Nanobody substitutions against ApaG

The target was the Co2+/Mg2+ efflux protein ApaG from Alteromonadaceae.

Target sequence: MQTTSDIVIEVNTQFIGQHTGDNVIRYAFTYHITMTNIGLEPLQLRNRYWLITDGNGDTQEVSGAGVVGEEPVIAPDESFEYRSGAVLDTPVGTMQGHYEFEFKDGTLFKAPINVFSLAVANALN

Starting nanobody, numbered sequentially rather than by an antibody scheme: QVQLVESGGGLVQAGGSLRLSCAASGFTVILYNMYWYRQAPGKEREWVAAIMLLGSSPEYADSVKGRFTISRDNAKNTVYLQMNSLKPEDTAVYYCYVELYSSYWGQGTQVTVSA

Computed backbone of the complex, before any changes:
Amino acid sequence: MQTTSDIVIEVNTQFIGQHTGDNVIRYAFTYHITMTNIGLEPLQLRNRYWLITDGNGDTQEVSGAGVVGEEPVIAPDESFEYRSGAVLDTPVGTMQGHYEFEFKDGTLFKAPINVFSLAVANALN
Amino acid sequence: QVQLVESGGGLVQAGGSLRLSCAASGFTVILYNMYWYRQAPGKEREWVAAIMLLGSSPEYADSVKGRFTISRDNAKNTVYLQMNSLKPEDTAVYYCYVELYSSYWGQGTQVTVSA
């Protein structure tokens, strides 16, 4: 979806399994992000922010520079893709947040990421 | 407290092998994507390899495909980078990296490949 930013963000998620440790079950998901620059100028990814909410309403926040150790410059009509993961204490939850991009002149803007679900399909029964 | 400690670097002749280790504490490595990066003097840090959470398929930079293997020992909470057929251009400081609540980098281990 196009926001006020020149970046279109697409998200795909996948449940990849559960892990039991210390008598606690944790549910692991991947998310695949594609960022496409539909504007006229190169943009550099500077920061990320995630709000992750589990099925109990408990939240985690993640913030930091770049993604996957990189601060890519995305030229007009180009895309950057990456995969990462999230772990929940419940079989369902959500993620939302934003990326912060920088124009060549140093102006910053936030590209919001609409809320999306993380879910184990069988856990919805 | 999250910590990543790399070891196993050293001096090796071209064509040789080294195995790097990244011992992690403060989190369980199987539940997170783990990465190796490297940085040669005067160059930008570059991605080398990744192992996805729960043992998903590993991924490699084109420059190291077929020569490097990333793996994990969950009992030791440790990630490895097996580097075979080393070339002088593999000379760099190698860093272990994880994204949890923030970005965490190890201190790095030097690999030097001589002709």

All structures and effects described here were computed, by predicting each complex and comparing the modelled interfaces, and none was measured.

1. The first variant combined L53A and L54I in CDR2 with Y97W in CDR3. In the starting design, the initial template, L53 lay against target I16 and G85, L54 against I16, G17 and A28, and Y97 against the target loop residues V68 and G69. Predicted affinity fell sharply. The model could not place the nanobody reliably, and with three contacts altered, no single substitution could be blamed.

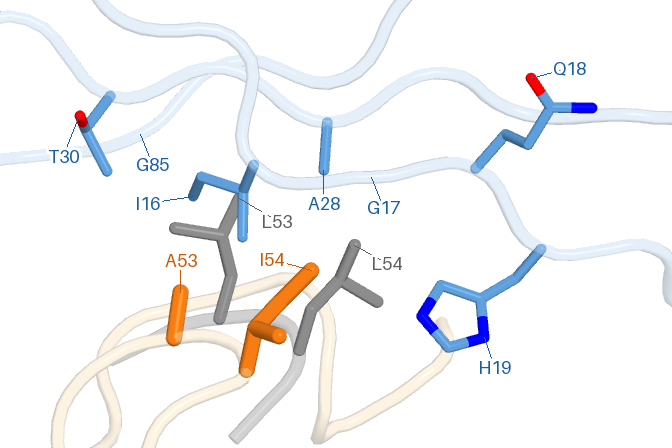
L54I and L53A near target I16, G17, A28 and G85, with old side chains gray, new ones orange and target residues blue. Each close-up shows one of several predicted models, with close polar atoms joined by dashes; a bond that most other predictions lack is treated as absent in the text.

2. L31W and Y35G in CDR1 accompanied Y101R in CDR3. L31 had rested on target H19, R26 and V87, and Y35 on V68, while Y101 only grazed Q60 through S63. By the model, this variant was far less likely to bind. No dependable complex emerged. Crowding by tryptophan or loss of the ring at 35 could each have contributed.

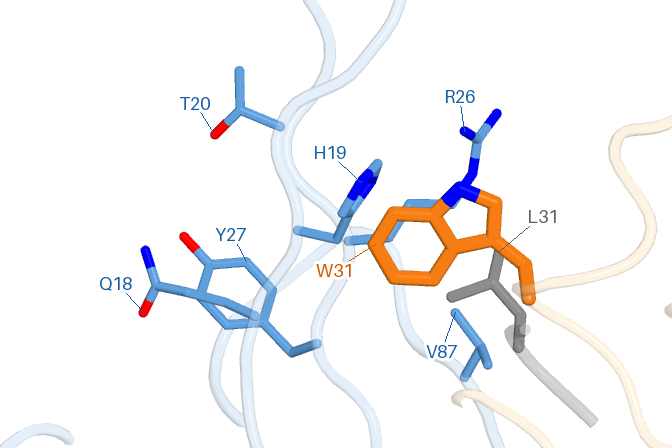
L31W beside target H19, R26 and V87.

3. Y101S alone replaced the ring that skimmed target Q60 through S63. Predicted affinity was essentially unchanged, and the template stayed. S101 made a backbone-to-backbone hydrogen bond with target S63, which needs no particular side chain. The ring appeared dispensable.

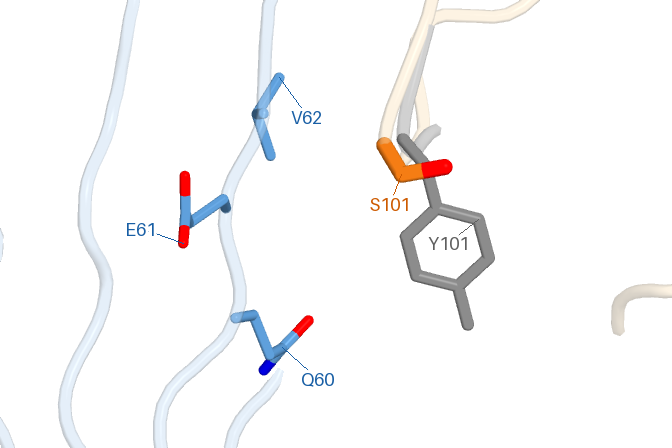
Y101S alongside target Q60, E61 and V62.

4. E59D in CDR2 joined E99W and S102N in CDR3. E99 had packed and formed a salt bridge with target R48, and hydrogen-bonded to the V68 backbone. E59 merely brushed target R83, as S102 did R48 and S63. Predicted affinity was lower, and the binding position became uncertain. Losing the charge pair was a plausible cause, though E99W was not tested alone.

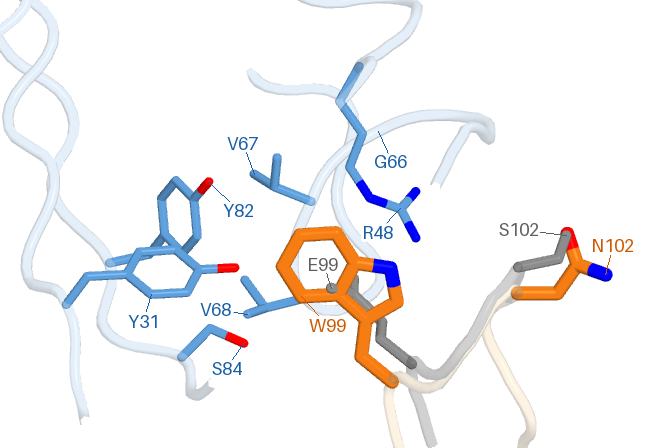
E99W and S102N near target Y31, R48 and V68.

5. L54V came with the CDR3 substitutions L100I and Y101F. L54 had covered target I16, G17 and A28, whereas L100 had only slight contact with V62, and Y101 with Q60 through S63. Predicted affinity dropped steeply, and the model found no convincing arrangement. Suspicion fell on shortening L54, the only well-packed residue of the three.

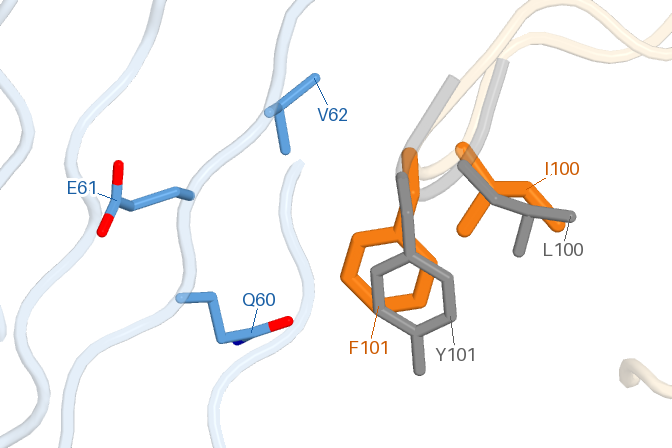
Y101F and L100I next to target Q60, E61 and V62.

6. L53F enlarged the leucine that sat on target I16 and G85. This variant was less likely to bind, by the model, and had no trustworthy placement. A rigid aromatic ring probably fitted poorly so close to the target's strands.

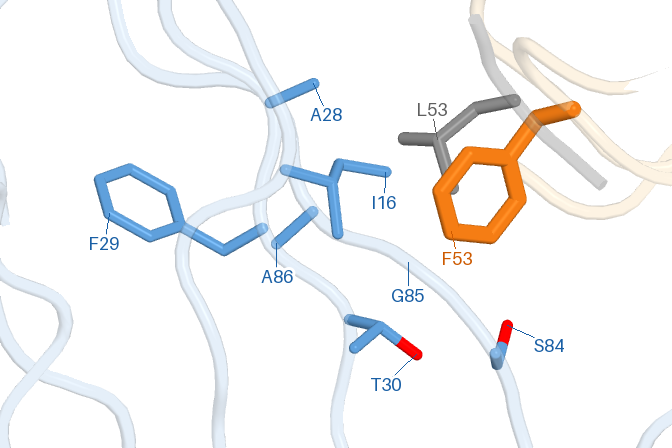
L53F facing target I16, T30 and G85.

7. Y101F removed only the hydroxyl from the tyrosine bordering target Q60 through S63. Predicted affinity held steady, and the template was retained. Phenylalanine kept the same glancing contacts, suggesting that this substitution alone did not account for variant 5.

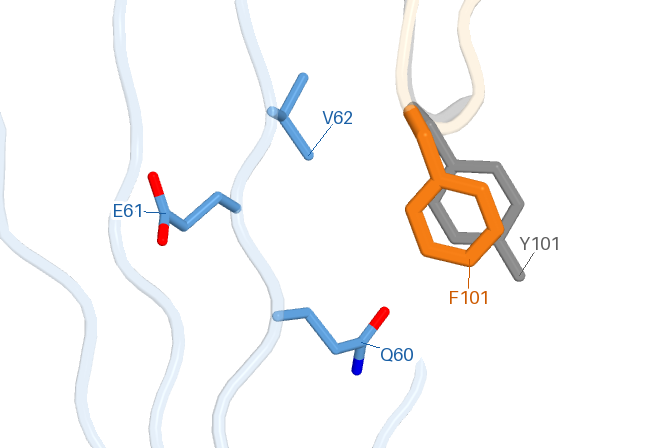
Y101F beside target Q60, E61 and V62.

8. S103D put a carboxylate on the CDR3 serine that hydrogen-bonded to target R48. Predicted affinity rose, and this variant became the template. D103 formed a salt bridge with R48, packed against G64 and hydrogen-bonded to the A65 backbone, while binder E99 gained packing on V68. A second acid beside the positively charged arginine likely explained the gain.

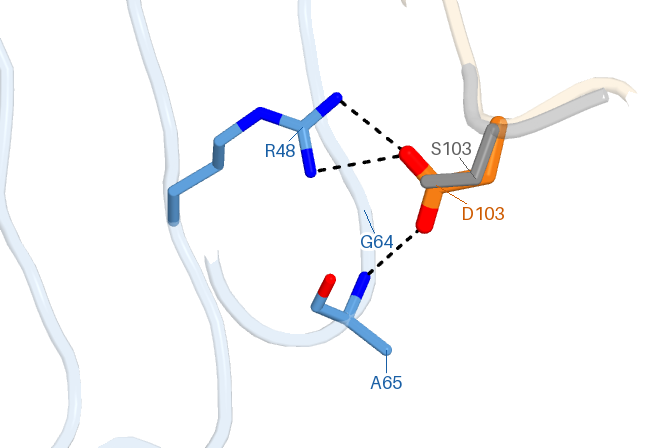
S103D with target R48, G64 and A65.

9. D103E lengthened by one carbon the aspartate that engaged target R48, G64 and A65. Predicted affinity fell, so aspartate stayed. Glutamate preserved those interactions and added packing on A65, but binder framework residue Y37 lost its packing on target G69. The extra length may have nudged the nanobody aside, so charge alone seemed insufficient.

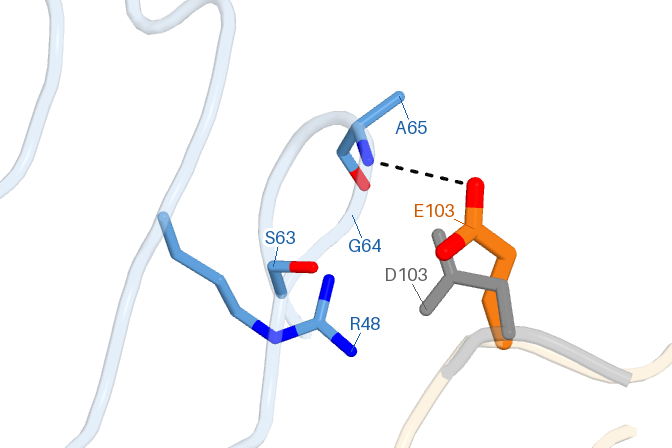
D103E near target R48, G64 and A65.

10. S102K placed lysine where serine lightly touched target R48 and S63. The variant was about as likely to bind, by the model, and was not adopted. K102 only grazed S63, and binder D103 lost its packing on G64. The added charge apparently found no partner.

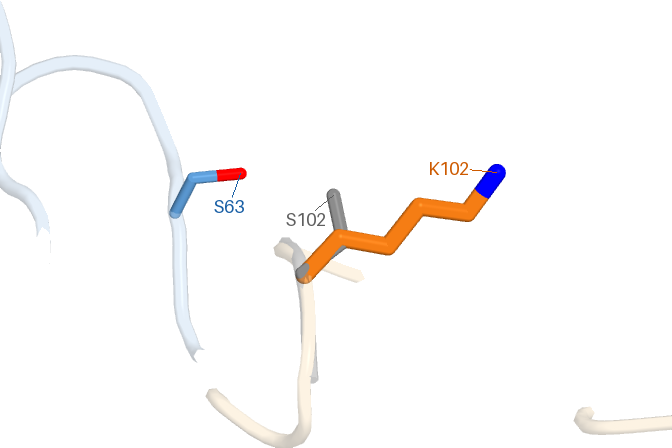
S102K next to target S63.

11. L54T exchanged the leucine on target I16, G17 and A28 for a smaller, polar residue. Predicted affinity was much lower, and the model no longer settled on a complex. This single substitution showed how sensitive position 54 was. Threonine, like the isoleucine and valine in variants 1 and 5, branches next to the backbone, so leucine's shape probably mattered along with its hydrophobicity.

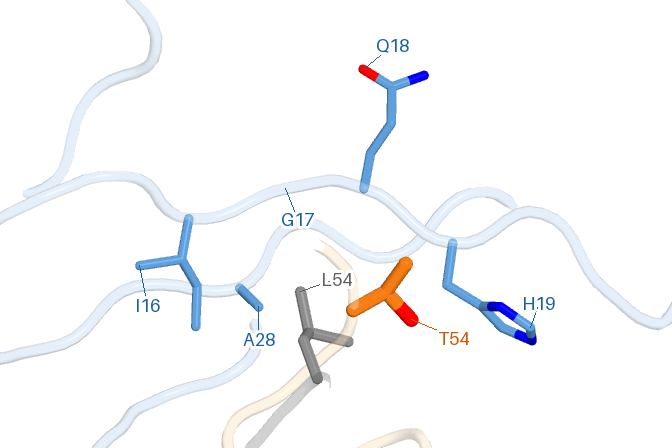
L54T against target I16, G17, H19 and A28.

12. Y32R changed a CDR1 tyrosine that had no consistent contact with the target. Predicted affinity was higher, and the substitution entered the template. R32 packed on target V87 without forming a salt bridge, so the benefit may have come from its flexible hydrocarbon stem reaching the valine.

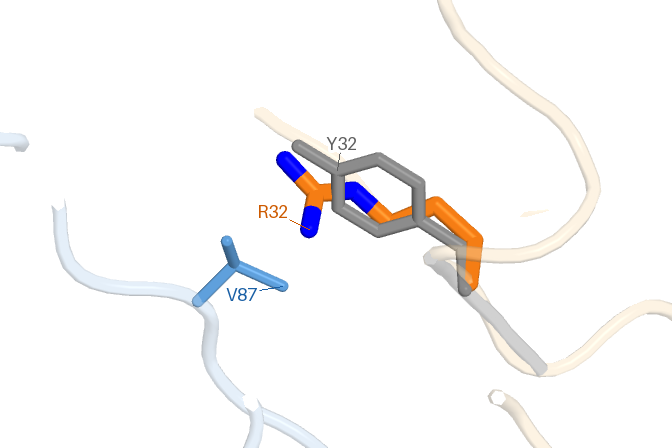
Y32R beside target V87.

13. Y35F, Y101H and D103L were introduced together. In the template, Y35 packed on target V68, Y101 shared a backbone hydrogen bond with S63, and D103 engaged R48, G64 and A65. The model rated this variant far less likely to bind and could not position it with confidence. Leucine could not sustain the salt bridge to R48, a likely cost, although the other substitutions may also have mattered.

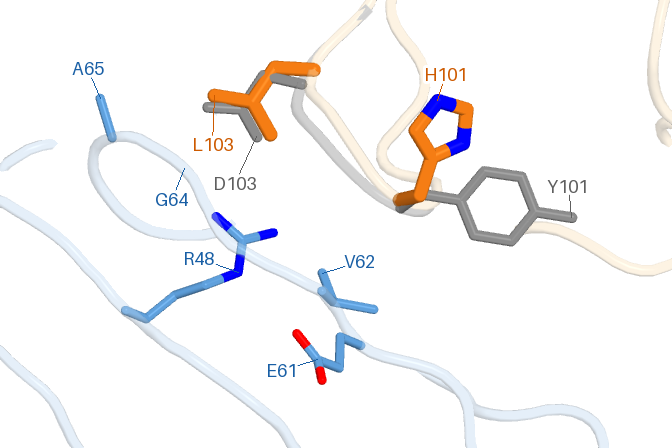
D103L and Y101H near target R48, E61, V62 and A65.

14. T28P in CDR1 was combined with Y101S and S102R. T28 had no lasting target contact, Y101 bonded through its backbone to target S63, and S102 brushed R48 and S63. Predicted affinity fell. P28 remained out of contact, S101 kept the backbone bond, R102 just reached S63, and binder D103 lost its packing on G64. Variant 10 had lost that packing without penalty, so the contacts did not explain the decline.

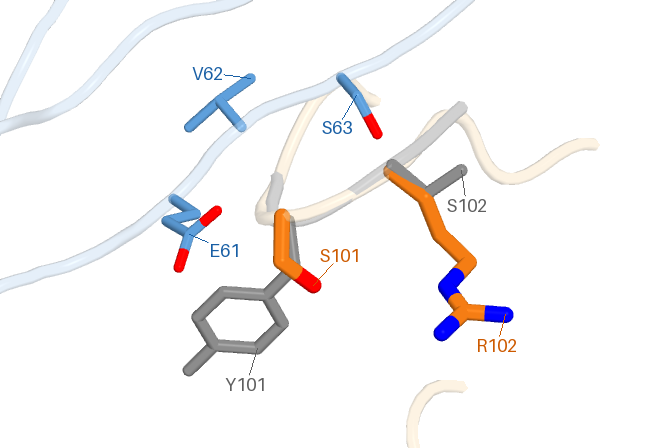
Y101S and S102R along target E61, V62 and S63.

15. N33L and Y35F in CDR1 were paired with Y97T. N33 had skimmed target R83, S84 and G85. Both tyrosines packed on V68, and Y97 also packed on G69 and hydrogen-bonded to its backbone. Predicted affinity fell a long way. The nanobody bound differently in the model, with L33 on target I16 and G85, F35 on S84 and G85, and T97 making no steady contact. Weakening the hold on the V68 loop may have allowed the shift.

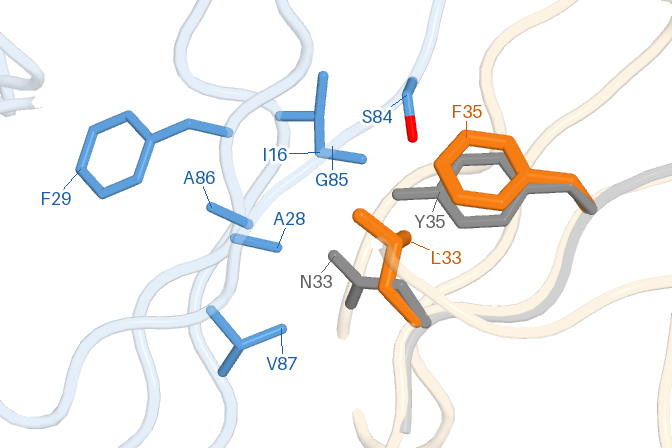
N33L and Y35F near target I16, S84 and G85, with the old binder laid onto the new pose.

16. N33I in CDR1 accompanied M52I and G55I in CDR2. N33 had grazed target R83 through G85, M52 packed on R83, and G55 had no regular contact. This variant was more likely to bind, by the model, and became the template. I33 packed on target S84, I52 lightly touched I16, T30 and R83, and I55 just reached I16. Three hydrogen bonds appeared, from binder Y35 and framework R45 to the target backbone at R83 and G69 respectively, and from binder E99 to target Y31. Meanwhile, binder Y37 lost its packing on G69, and L53 left I16 and G85. The isoleucines may have reseated the nanobody against the strands, but their contributions could not be separated.

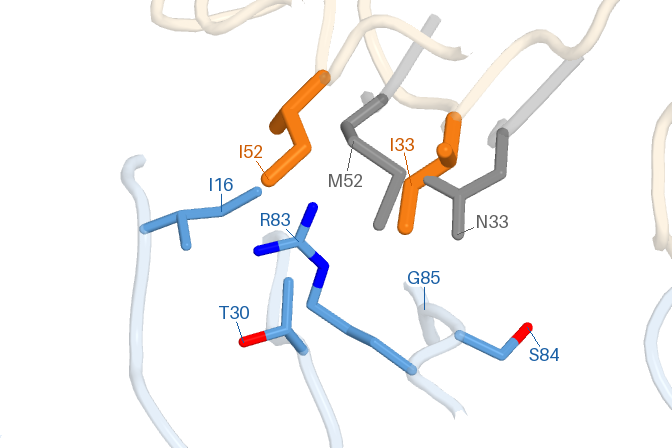
N33I and M52I near target I16, T30, R83 and S84.

17. L53S, Y101N and S102G were made together. L53 now had no steady target contact, while Y101 and S102 each hydrogen-bonded to the backbone of target S63. Predicted affinity rose, and all three were kept. S53 stayed out of contact, N101 retained the backbone bond, G102 only brushed R48 and S63, and binder R45 lost its bond to G69. The contacts offered no clear explanation, though shedding an idle hydrophobic side chain or loosening CDR3 might have helped.

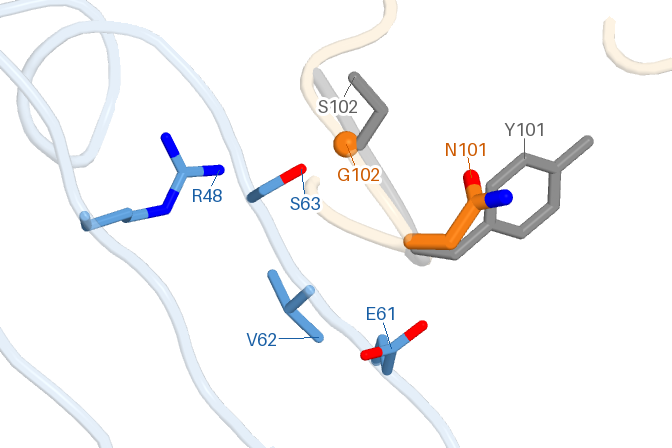
Y101N and S102G beside target R48, V62 and S63.

Variant 17 was the best overall, carrying Y32R, N33I, M52I, L53S, G55I, Y101N, S102G and S103D. Its interface was modelled with confidence, and its predicted affinity was far higher than that of the starting design.

Final sequence: QVQLVESGGGLVQAGGSLRLSCAASGFTVILRIMYWYRQAPGKEREWVAAIISLISSPEYADSVKGRFTISRDNAKNTVYLQMNSLKPEDTAVYYCYVELNGDYWGQGTQVTVSA

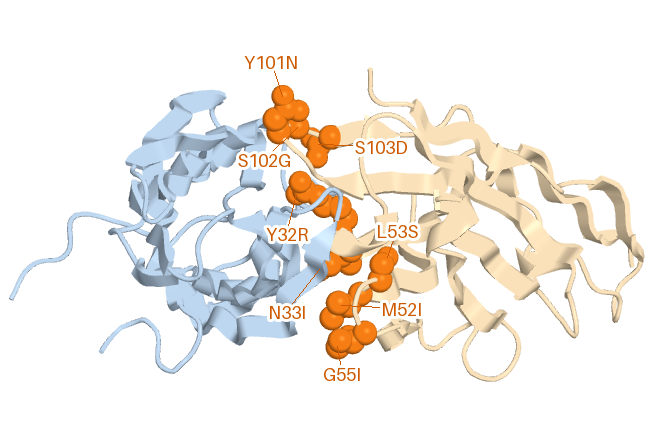
The final complex, with the target pale blue, the binder pale orange and side chains that differ from the start as orange spheres.

Overall, the predictions favored hydrophobic cover of the target's strands, with binder L54 on I16, G17 and H19, I55 on I16, I30 and L31 on H19, and I33 on S84. L31 and the long side chain of R32 shared target V87. The target loop at V68 and G69 was held by aromatic binder residues: Y35 and Y97 packed on V68, Y37 hydrogen-bonded to its backbone, and framework W105 lay on G69. The target's arginines were met by acids, with binder E99 and D103 at R48 and E59 at R83. Binder position 101 bonded to target S63 through its backbone and tolerated several side chains.

The predictions argued most directly against threonine at binder position 54, phenylalanine at 53 and the longer glutamate at 103. Less certainly, because the evidence came from combined substitutions, they disfavored other β-branched residues at 54, removing the acid at 99 or 103, and replacing L31, Y35 or Y97.